Nanobody design against 5-carboxymethyl-2-hydroxymuconate isomerase

The target is 5-carboxymethyl-2-hydroxymuconate isomerase from Pseudomonadota: MPHCVIECPAELAQAPQIMPLMQAVHQAAVASGLFETPDIKVRVLPSAHYLVGGQPDAFVHVTTHILAGRSEQQKKQLADAVARAACAQLPQVAMITSEVRDIQREAYSNRRQAMAG

The starting nanobody, numbered sequentially along its chain: QVQLVESGGGLVQAGGSLRLSCAASGSTSSLDTAGWYRQAPGKERELVAAIDLASGSTYYADSVKGRFTISRDNAKNTVYLQMNSLKPEDTAVYYCAAFDLPRLPNYWGQGTQVTVSS

The predicted pose of the binder on its target:
């Protein structure tokens, strides 16, 4: 169940590019073939205070949380695809990073599991 | 440091037109995007239209496509919003915004009221 979390300055979160950025990250997750489209969640967490190299410059970092079980190569390809999608939307932002993190299945729950029984 | 001043708001009958202006002064050479946002009472501020100041590419919210047009006059450091076929649901305070994405921060005007009566 992927959660794609976009961290960026609050000023960038208010810019017109934010919705196309969210859509591009969504489409990168779709194109990976790893998920059912309705399960993909994308959101923006704006930062009020930030430094990049000691300066208050723009950045974007996307963390994609997925259930454990994918190979390191699958995770690398997903991280790269998300980073490329963000770079295409924001050519003026130099600091764009992306990572994929595993969710421990034994410590994860959802509505279906909570409502079972 | 950039200052944005909106003008052109007012009261208009449904179906009518208004043209909003946003004049920028100060250190404007670093701005890469400008846009219009609006906020109706009790609602969150929403993006209405935006323009990339370098390429001229535009964006419109679905609710205004075909009715509103954003444009720029680089010689006057001014961005315009032509609003046609106005509806009562377009009633809001309209804010001009400008963005310097590499360096931030964002700049906002103080707003101009648009009221559309039925």
């Amino acid at each position: 169940m992927p959660h794609c979390v976009i961290e960026c300055p609050a000023e960038l979160a208010q810019a017109p590019q934010i919705m196309p950025l969210m859509q591009a990250v969504h489409q990168a997750a779709v194109a990976s073939g790893l998920f059912e489209t309705p399960d993909i969640k994308v959101r923006v967490l704006p930062s009020a205070h930030y430094l990049v190299g000691g300066q208050p410059d723009a950045f974007v970092h996307v963390t994609t949380h997925i259930l454990a079980g994918r190979s390191e190569q699958q995770k690398k390809q997903l991280a790269d695809a998300v980073a490329r999608a963000a770079c295409a939307q924001l050519p003026q932002v130099a600091m764009i990073t992306s990572e994929v993190r595993d969710i421990q299945r034994e410590a994860y729950s959802n509505r279906r599991q909570a409502m079972a029984g | 440091q950039v200052q944005l001043v909106e003008s052109g708001g007012g009261l208009v009958q449904a179906g009518g037109s208004l043209r909003l202006s946003c004049a920028a002064s100060g250190s404007t050479s670093s701005l890469d995007t400008a846009g219009w946002y609006r906020q109706a009472p009790g609602k969150e501020r929403e993006l209405v239209a935006a323009i990339d100041l370098a390429s001229g590419s535009t964006y419109y919210a679905d609710s205004v496509k075909g009715r509103f047009t954003i444009s720029r006059d680089n010689a006057k450091n001014t961005v315009y919003l032509q609003m046609n076929s106005l509806k009562p649901e377009d009633t809001a305070v309209y804010y001009c915004a400008a963005f310097d994405l590499p360096r931030l921060p964002n700049y906002w005007g103080q707003g101009t009221q648009v009221t559309v009566s039925s």

All structures and binding effects described here are computed predictions, not laboratory measurements.

What does L101G, in the binder's CDR3, do to the starting design? The variant is predicted to bind more weakly. Leu101 rests against the target's Gln17 and Gln92, whereas with glycine the model finds no reliable placement for the binder. Losing the side chain probably removes useful packing and loosens the loop. The starting design remains the baseline, the best design so far.

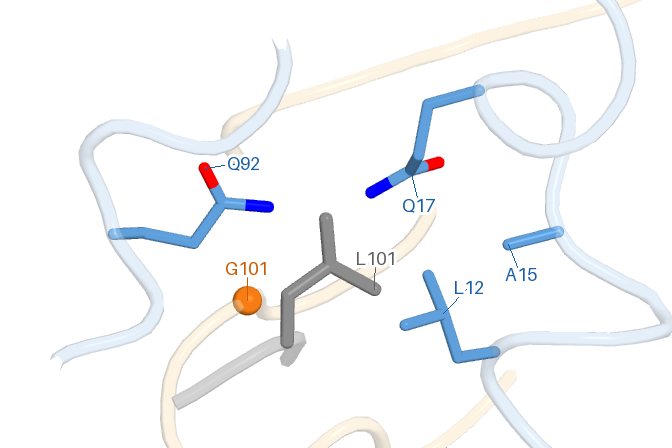
L101G beside target Leu12, Ala15, Gln17 and Gln92, with the old side chain in gray, the new residue in orange and the target's residues in blue. These views use one predicted model apiece and draw its polar contacts as dashes; the text goes by what most predictions agree on, which may be fewer bonds.

How does A50K, in CDR2, compare? It is a predicted loss and is not kept. The binder's Ala50 lies against target Pro16, and the lysine variant has no dependable pose. A long, charged side chain is likely a poor partner for a nonpolar proline ring at such close range.

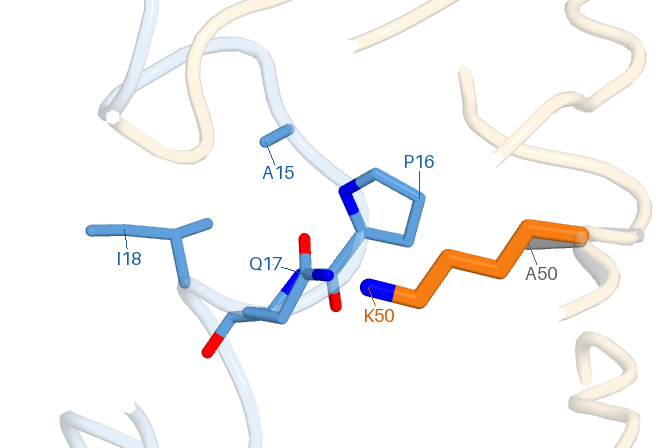
A50K, overlaid on the baseline pose, near target Ala15, Pro16, Gln17 and Ile18.

What follows from S57T, also in CDR2? This design is predicted to bind much more tightly and becomes the baseline. Neither serine nor threonine at this position keeps steady contact with the target, but the binder's nearby Tyr59 now packs against target Pro16 and Gln17. The branched threonine may settle the loop in a way that presents Tyr59 better, which would make the benefit indirect.

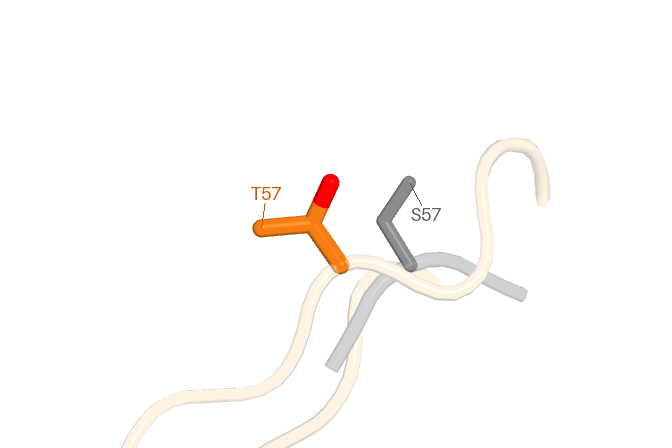
S57T, with no target residue close enough to be drawn.

With Thr57 in place, what is the effect of L101F in CDR3? It is expected to hurt, so leucine stays. The phenylalanine keeps the contact with target Gln17 and reaches Leu12 and Ala15, but gives up Gln92. In this setting, the new nonpolar packing apparently does not make up for the shift away from Gln92.

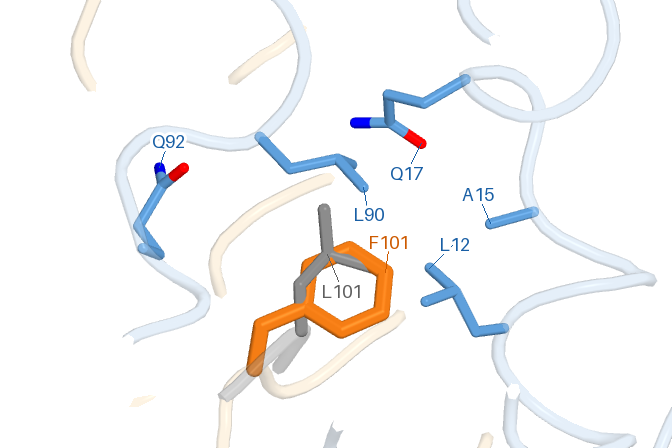
L101F among target Leu12, Ala15, Gln17, Leu90 and Gln92.

How do A50F and Y59F in CDR2 fare together with L104Q in CDR3? The trio comes out far behind in the prediction and is dropped. In the baseline, the binder's Ala50 touches target Pro16, Tyr59 covers Pro16, Gln17 and Pro20, and Leu104 meets Pro9, Glu11 and Ala58. The variant cannot be placed with confidence. Crowding at Pro16, the missing tyrosine hydroxyl or a polar group replacing leucine could each contribute.

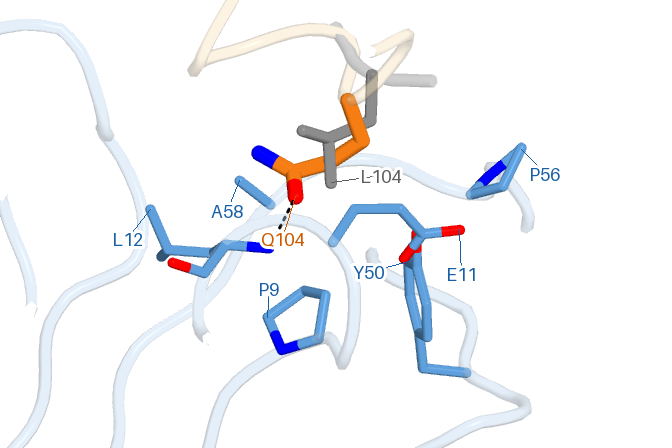
L104Q with target Pro9, Glu11, Leu12, Tyr50, Pro56 and Ala58.

What about A97I, at the base of CDR3? A large loss is predicted, and the baseline stands. Ala97 has no steady contact with the target, yet the isoleucine variant yields no trustworthy complex. The contacts do not explain this, though the extra bulk may be hard to accommodate in this version of the binder.

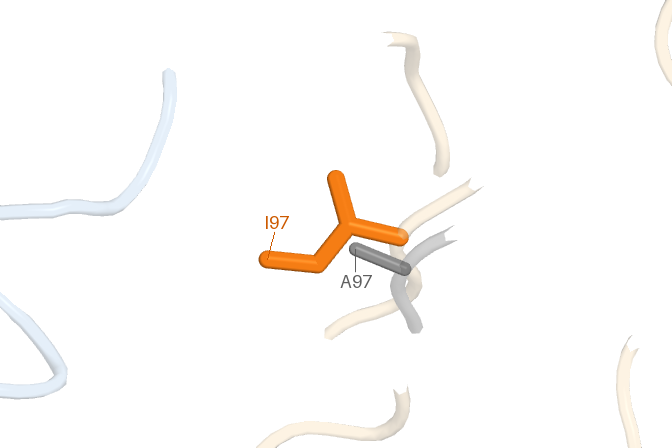
A97I, with no target residue near enough to show.

How does the design respond to P102D in CDR3? It is expected to be a much weaker binder, so proline stays. Pro102 makes a backbone-to-backbone hydrogen bond with target Ala58 and leans on Gln92, while the aspartate variant has no well-defined pose. One possible cause is the negative charge introduced near the target's Asp57.

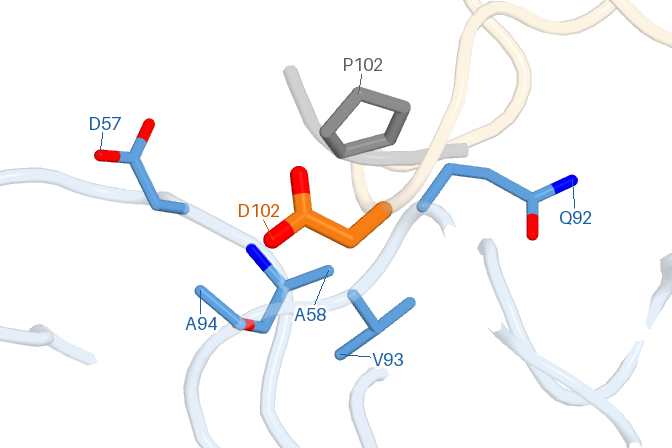
P102D, overlaid on the baseline pose, beside target Asp57, Ala58, Gln92, Val93 and Ala94.

And P102N at the same position? Predicted binding is essentially unchanged, and the substitution is not adopted. Asparagine preserves both the backbone bond to target Ala58 and the packing on Gln92, and the binder's Leu101 picks up target Leu12. The proline ring therefore seems dispensable. Because asparagine and aspartate are so alike in shape, charge becomes the likelier explanation for the previous result.

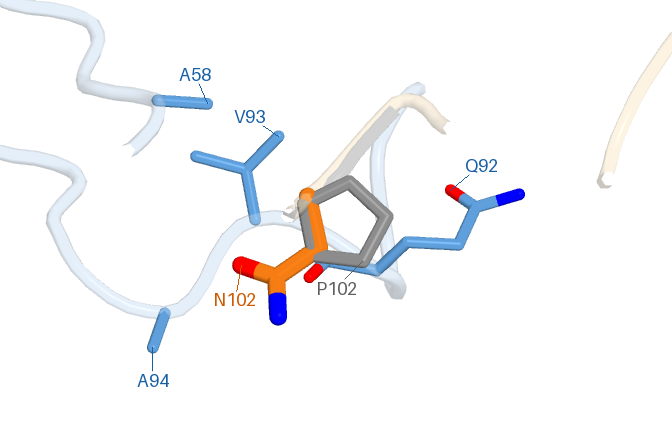
P102N beside target Ala58, Gln92, Val93 and Ala94.

What does P105R, further along CDR3, bring? It is a predicted gain and becomes the baseline. Neither proline nor arginine here touches the target steadily, but contacts shift elsewhere. The binder's Thr33 gains packing on target Gln17, while its Leu47 and Tyr59 reach Met19. Tyr59 leaves Pro16 and Gln17, and the binder's Phe99 also leaves Pro16. Releasing the proline's backbone constraint may let the nanobody sit differently along the target helix.

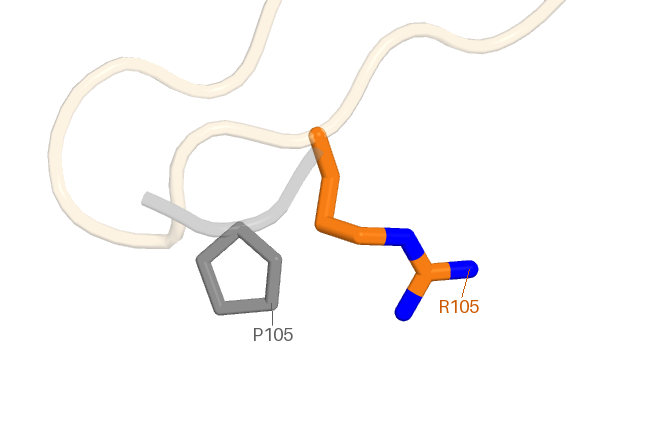
P105R, with no target residue within drawing range.

What happens when D32T and T33L in CDR1 are combined with A50W in CDR2? The design is predicted to bind far more weakly and is set aside. The binder's Asp32 only grazes target Gln17 and Gln92, but Thr33 packs on Pro16 and Gln17 and hydrogen-bonds to the latter, and Ala50 also meets Pro16. No convincing pose emerges for the variant. Leucine cannot supply threonine's side-chain hydrogen bond and tryptophan may crowd Pro16, though the trial cannot separate these effects.

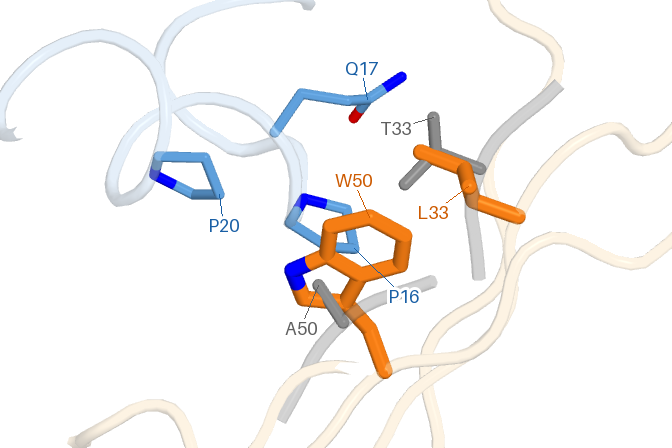
T33L and A50W near target Pro16, Gln17 and Pro20.

How does Y59S in CDR2 fare alongside A97I and L101F in CDR3? The combination comes out ahead in the prediction, and all three substitutions enter the baseline. Ser59 keeps the tyrosine's contacts with target Met19 and Pro20. Ile97 packs against Pro16, which alanine only brushes, and Phe101 adds Ala58 to leucine's contacts with Gln92 and Val93. The backbone of the binder's Tyr60 gains a hydrogen bond to target Gln23, while its Leu104 loses target Glu11 and Tyr50.

A97I and L101F are each predicted to hurt when tried alone on an earlier baseline, so their surroundings seem to matter. Arg105 or the smaller residue 59 may allow a fit that suits them, but no single substitution can be given the credit.

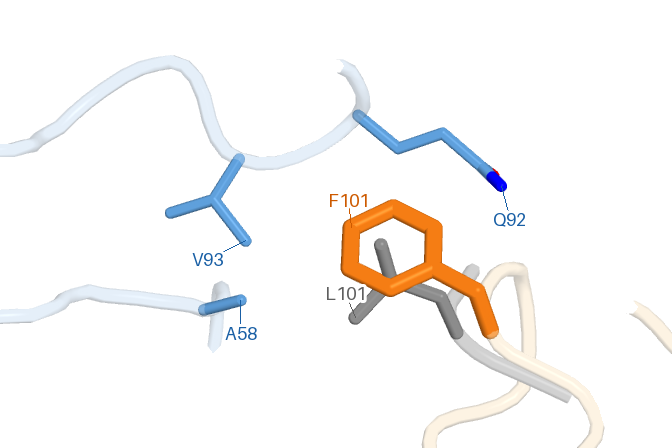
L101F with target Ala58, Gln92 and Val93.

Where do G35Y in CDR1, S59G in CDR2 and F101W in CDR3 leave the design? They are expected to hurt badly, and none is kept. In the baseline, Gly35 just reaches target Pro16, Ser59 lies on Met19 and Pro20, and Phe101 sits against Ala58, Gln92 and Val93. The model cannot settle on a complex for the variant. Either larger ring might obstruct the fit, and glycine removes the side chain facing Met19 and Pro20.

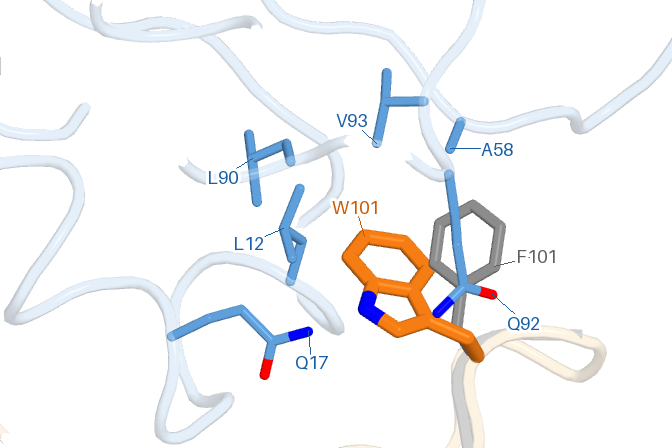
F101W, overlaid on the baseline pose, among target Leu12, Gln17, Ala58, Leu90, Gln92 and Val93.

What is the result of N106Q in CDR3? The prediction is for weaker binding, so asparagine stays. Asn106 hydrogen-bonds to the backbone of target Glu11 and packs against Ala15. Glutamine loses both and rests on Gln14 instead. It offers the same amide group, but one extra carbon seems to carry that group out of position.

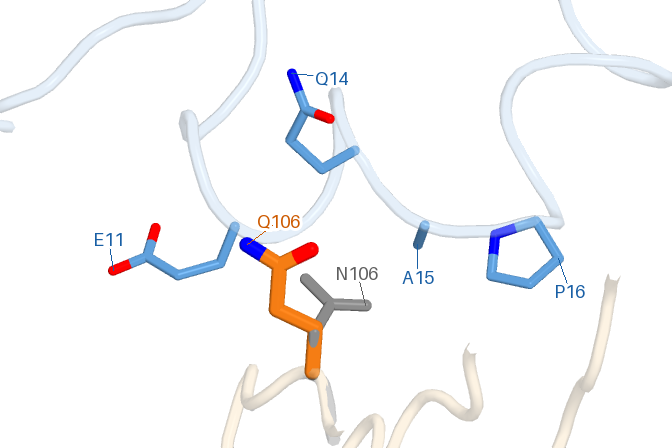
N106Q near target Glu11, Gln14, Ala15 and Pro16.

How do D32E in CDR1, A50K in CDR2 and L104F in CDR3 perform as a set? They give a large predicted loss and are not carried forward. The baseline's Asp32 hydrogen-bonds to target Gln92, its Ala50 touches Pro16, and its Leu104 touches target Ala58. With all three enlarged, the binder's position becomes uncertain. A50K is a plausible contributor, given its earlier result alone, but the other two are not tested separately.

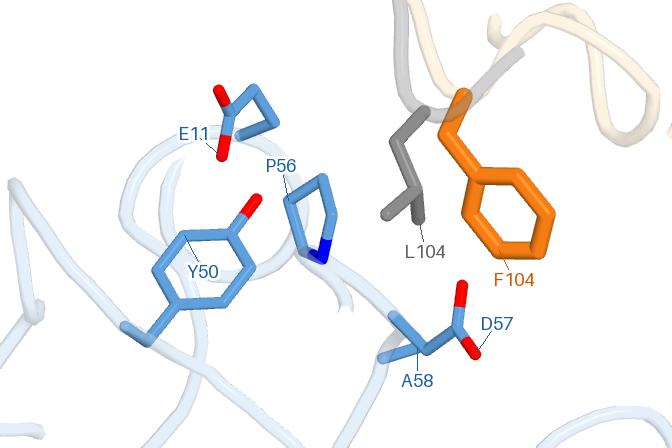
L104F, overlaid on the baseline pose, near target Glu11, Tyr50, Pro56, Asp57 and Ala58.

What comes of D32M in CDR1, S59A in CDR2 and I97A in CDR3? This variant is expected to be a far weaker binder, leaving the baseline as it is. No reliable pose is found. Methionine cannot reproduce Asp32's hydrogen bond to target Gln92, Ala59 lacks the hydroxyl of the serine facing Met19 and Pro20, and Ala97 has less reach toward Pro16 than isoleucine. Any of these could matter.

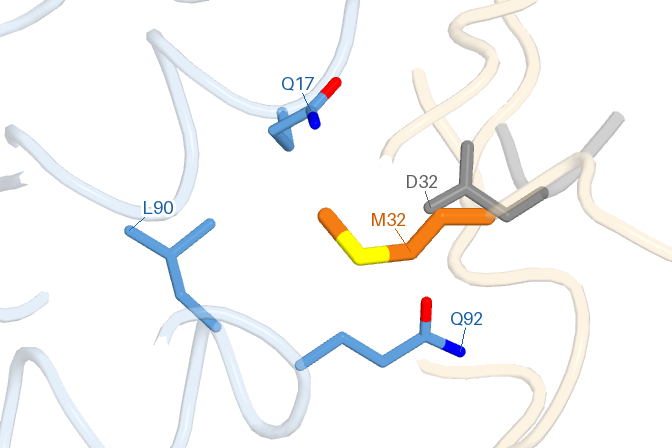
D32M beside target Gln17, Leu90 and Gln92.

What does F101M in CDR3 do on its own? It comes out about level in the prediction, and phenylalanine is retained. Methionine keeps the packing on target Gln92 and Val93 but not on Ala58. This suggests that a flexible nonpolar side chain can serve here, and that neither the aromatic ring nor its Ala58 contact is essential.

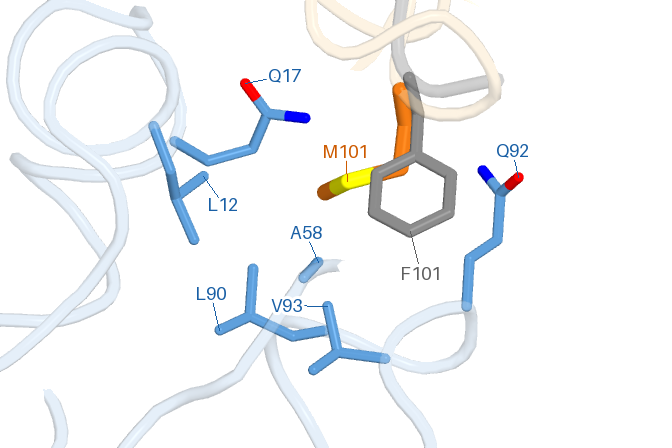
F101M among target Leu12, Gln17, Ala58, Leu90, Gln92 and Val93.

How does D32L in CDR1 compare with the baseline? It is predicted to bind more weakly, so aspartate stays. Leucine still touches target Gln92 but cannot form aspartate's hydrogen bond, and the binder's Phe101 loses target Ala58 and Val93. The polar link to Gln92 may both contribute directly and help keep the neighboring CDR3 seated.

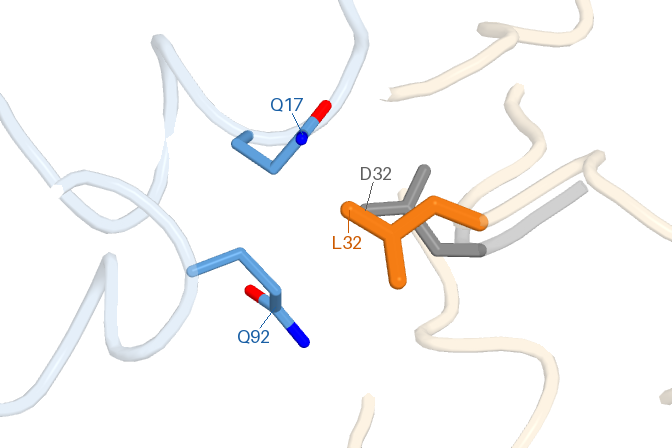
D32L beside target Gln17 and Gln92.

The best design overall carries S57T, Y59S, A97I, L101F and P105R. It has a confidently modelled interface and is predicted to bind much more tightly than the starting nanobody: QVQLVESGGGLVQAGGSLRLSCAASGSTSSLDTAGWYRQAPGKERELVAAIDLASGTTSYADSVKGRFTISRDNAKNTVYLQMNSLKPEDTAVYYCIAFDFPRLRNYWGQGTQVTVSS

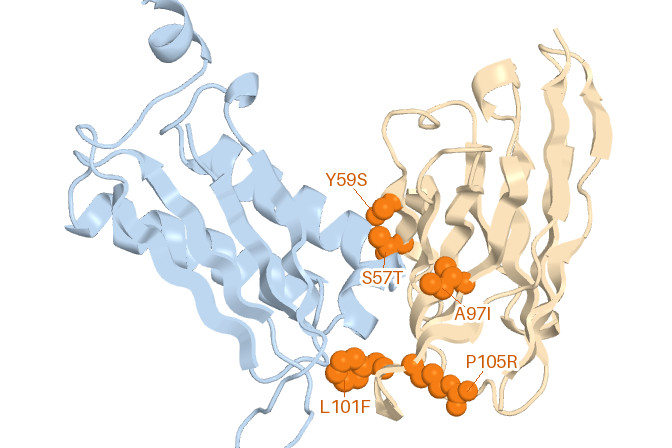
The whole final complex, with the target in pale blue, the binder in pale orange and the side chains that differ from the start as orange spheres.

The predictions favor a binder that closely surrounds the target's Pro16, here using Thr33, Leu47, Ala50 and Ile97. Position 50 appears to need a small side chain, since lysine alone and every combination that enlarges it are predicted losses. Along the same face, the binder's Phe99 covers target Glu11, Leu12, Ala15 and Gln17, while Leu47 reaches Met19 and Ser59 meets Met19 and Pro20. At the target's loops, a nonpolar residue such as phenylalanine or methionine suits binder position 101 against Gln92 and Val93, with Leu104 resting on Ala58.

Around this packing, the models favor well-placed hydrogen bonds: binder Asp32 to target Gln92, Thr33 to Gln17, Tyr37 to the backbone of Gln14, Asn106 to the backbone of Glu11, and the Tyr60 backbone to Gln23. They disfavor leucine at binder position 32, glycine at 101, aspartate at 102 and the longer glutamine at 106. They also favor Thr57 and Arg105, which make no steady contact themselves, so positions beside the interface deserve attention, and a substitution's predicted effect should be checked again once the design around it changes.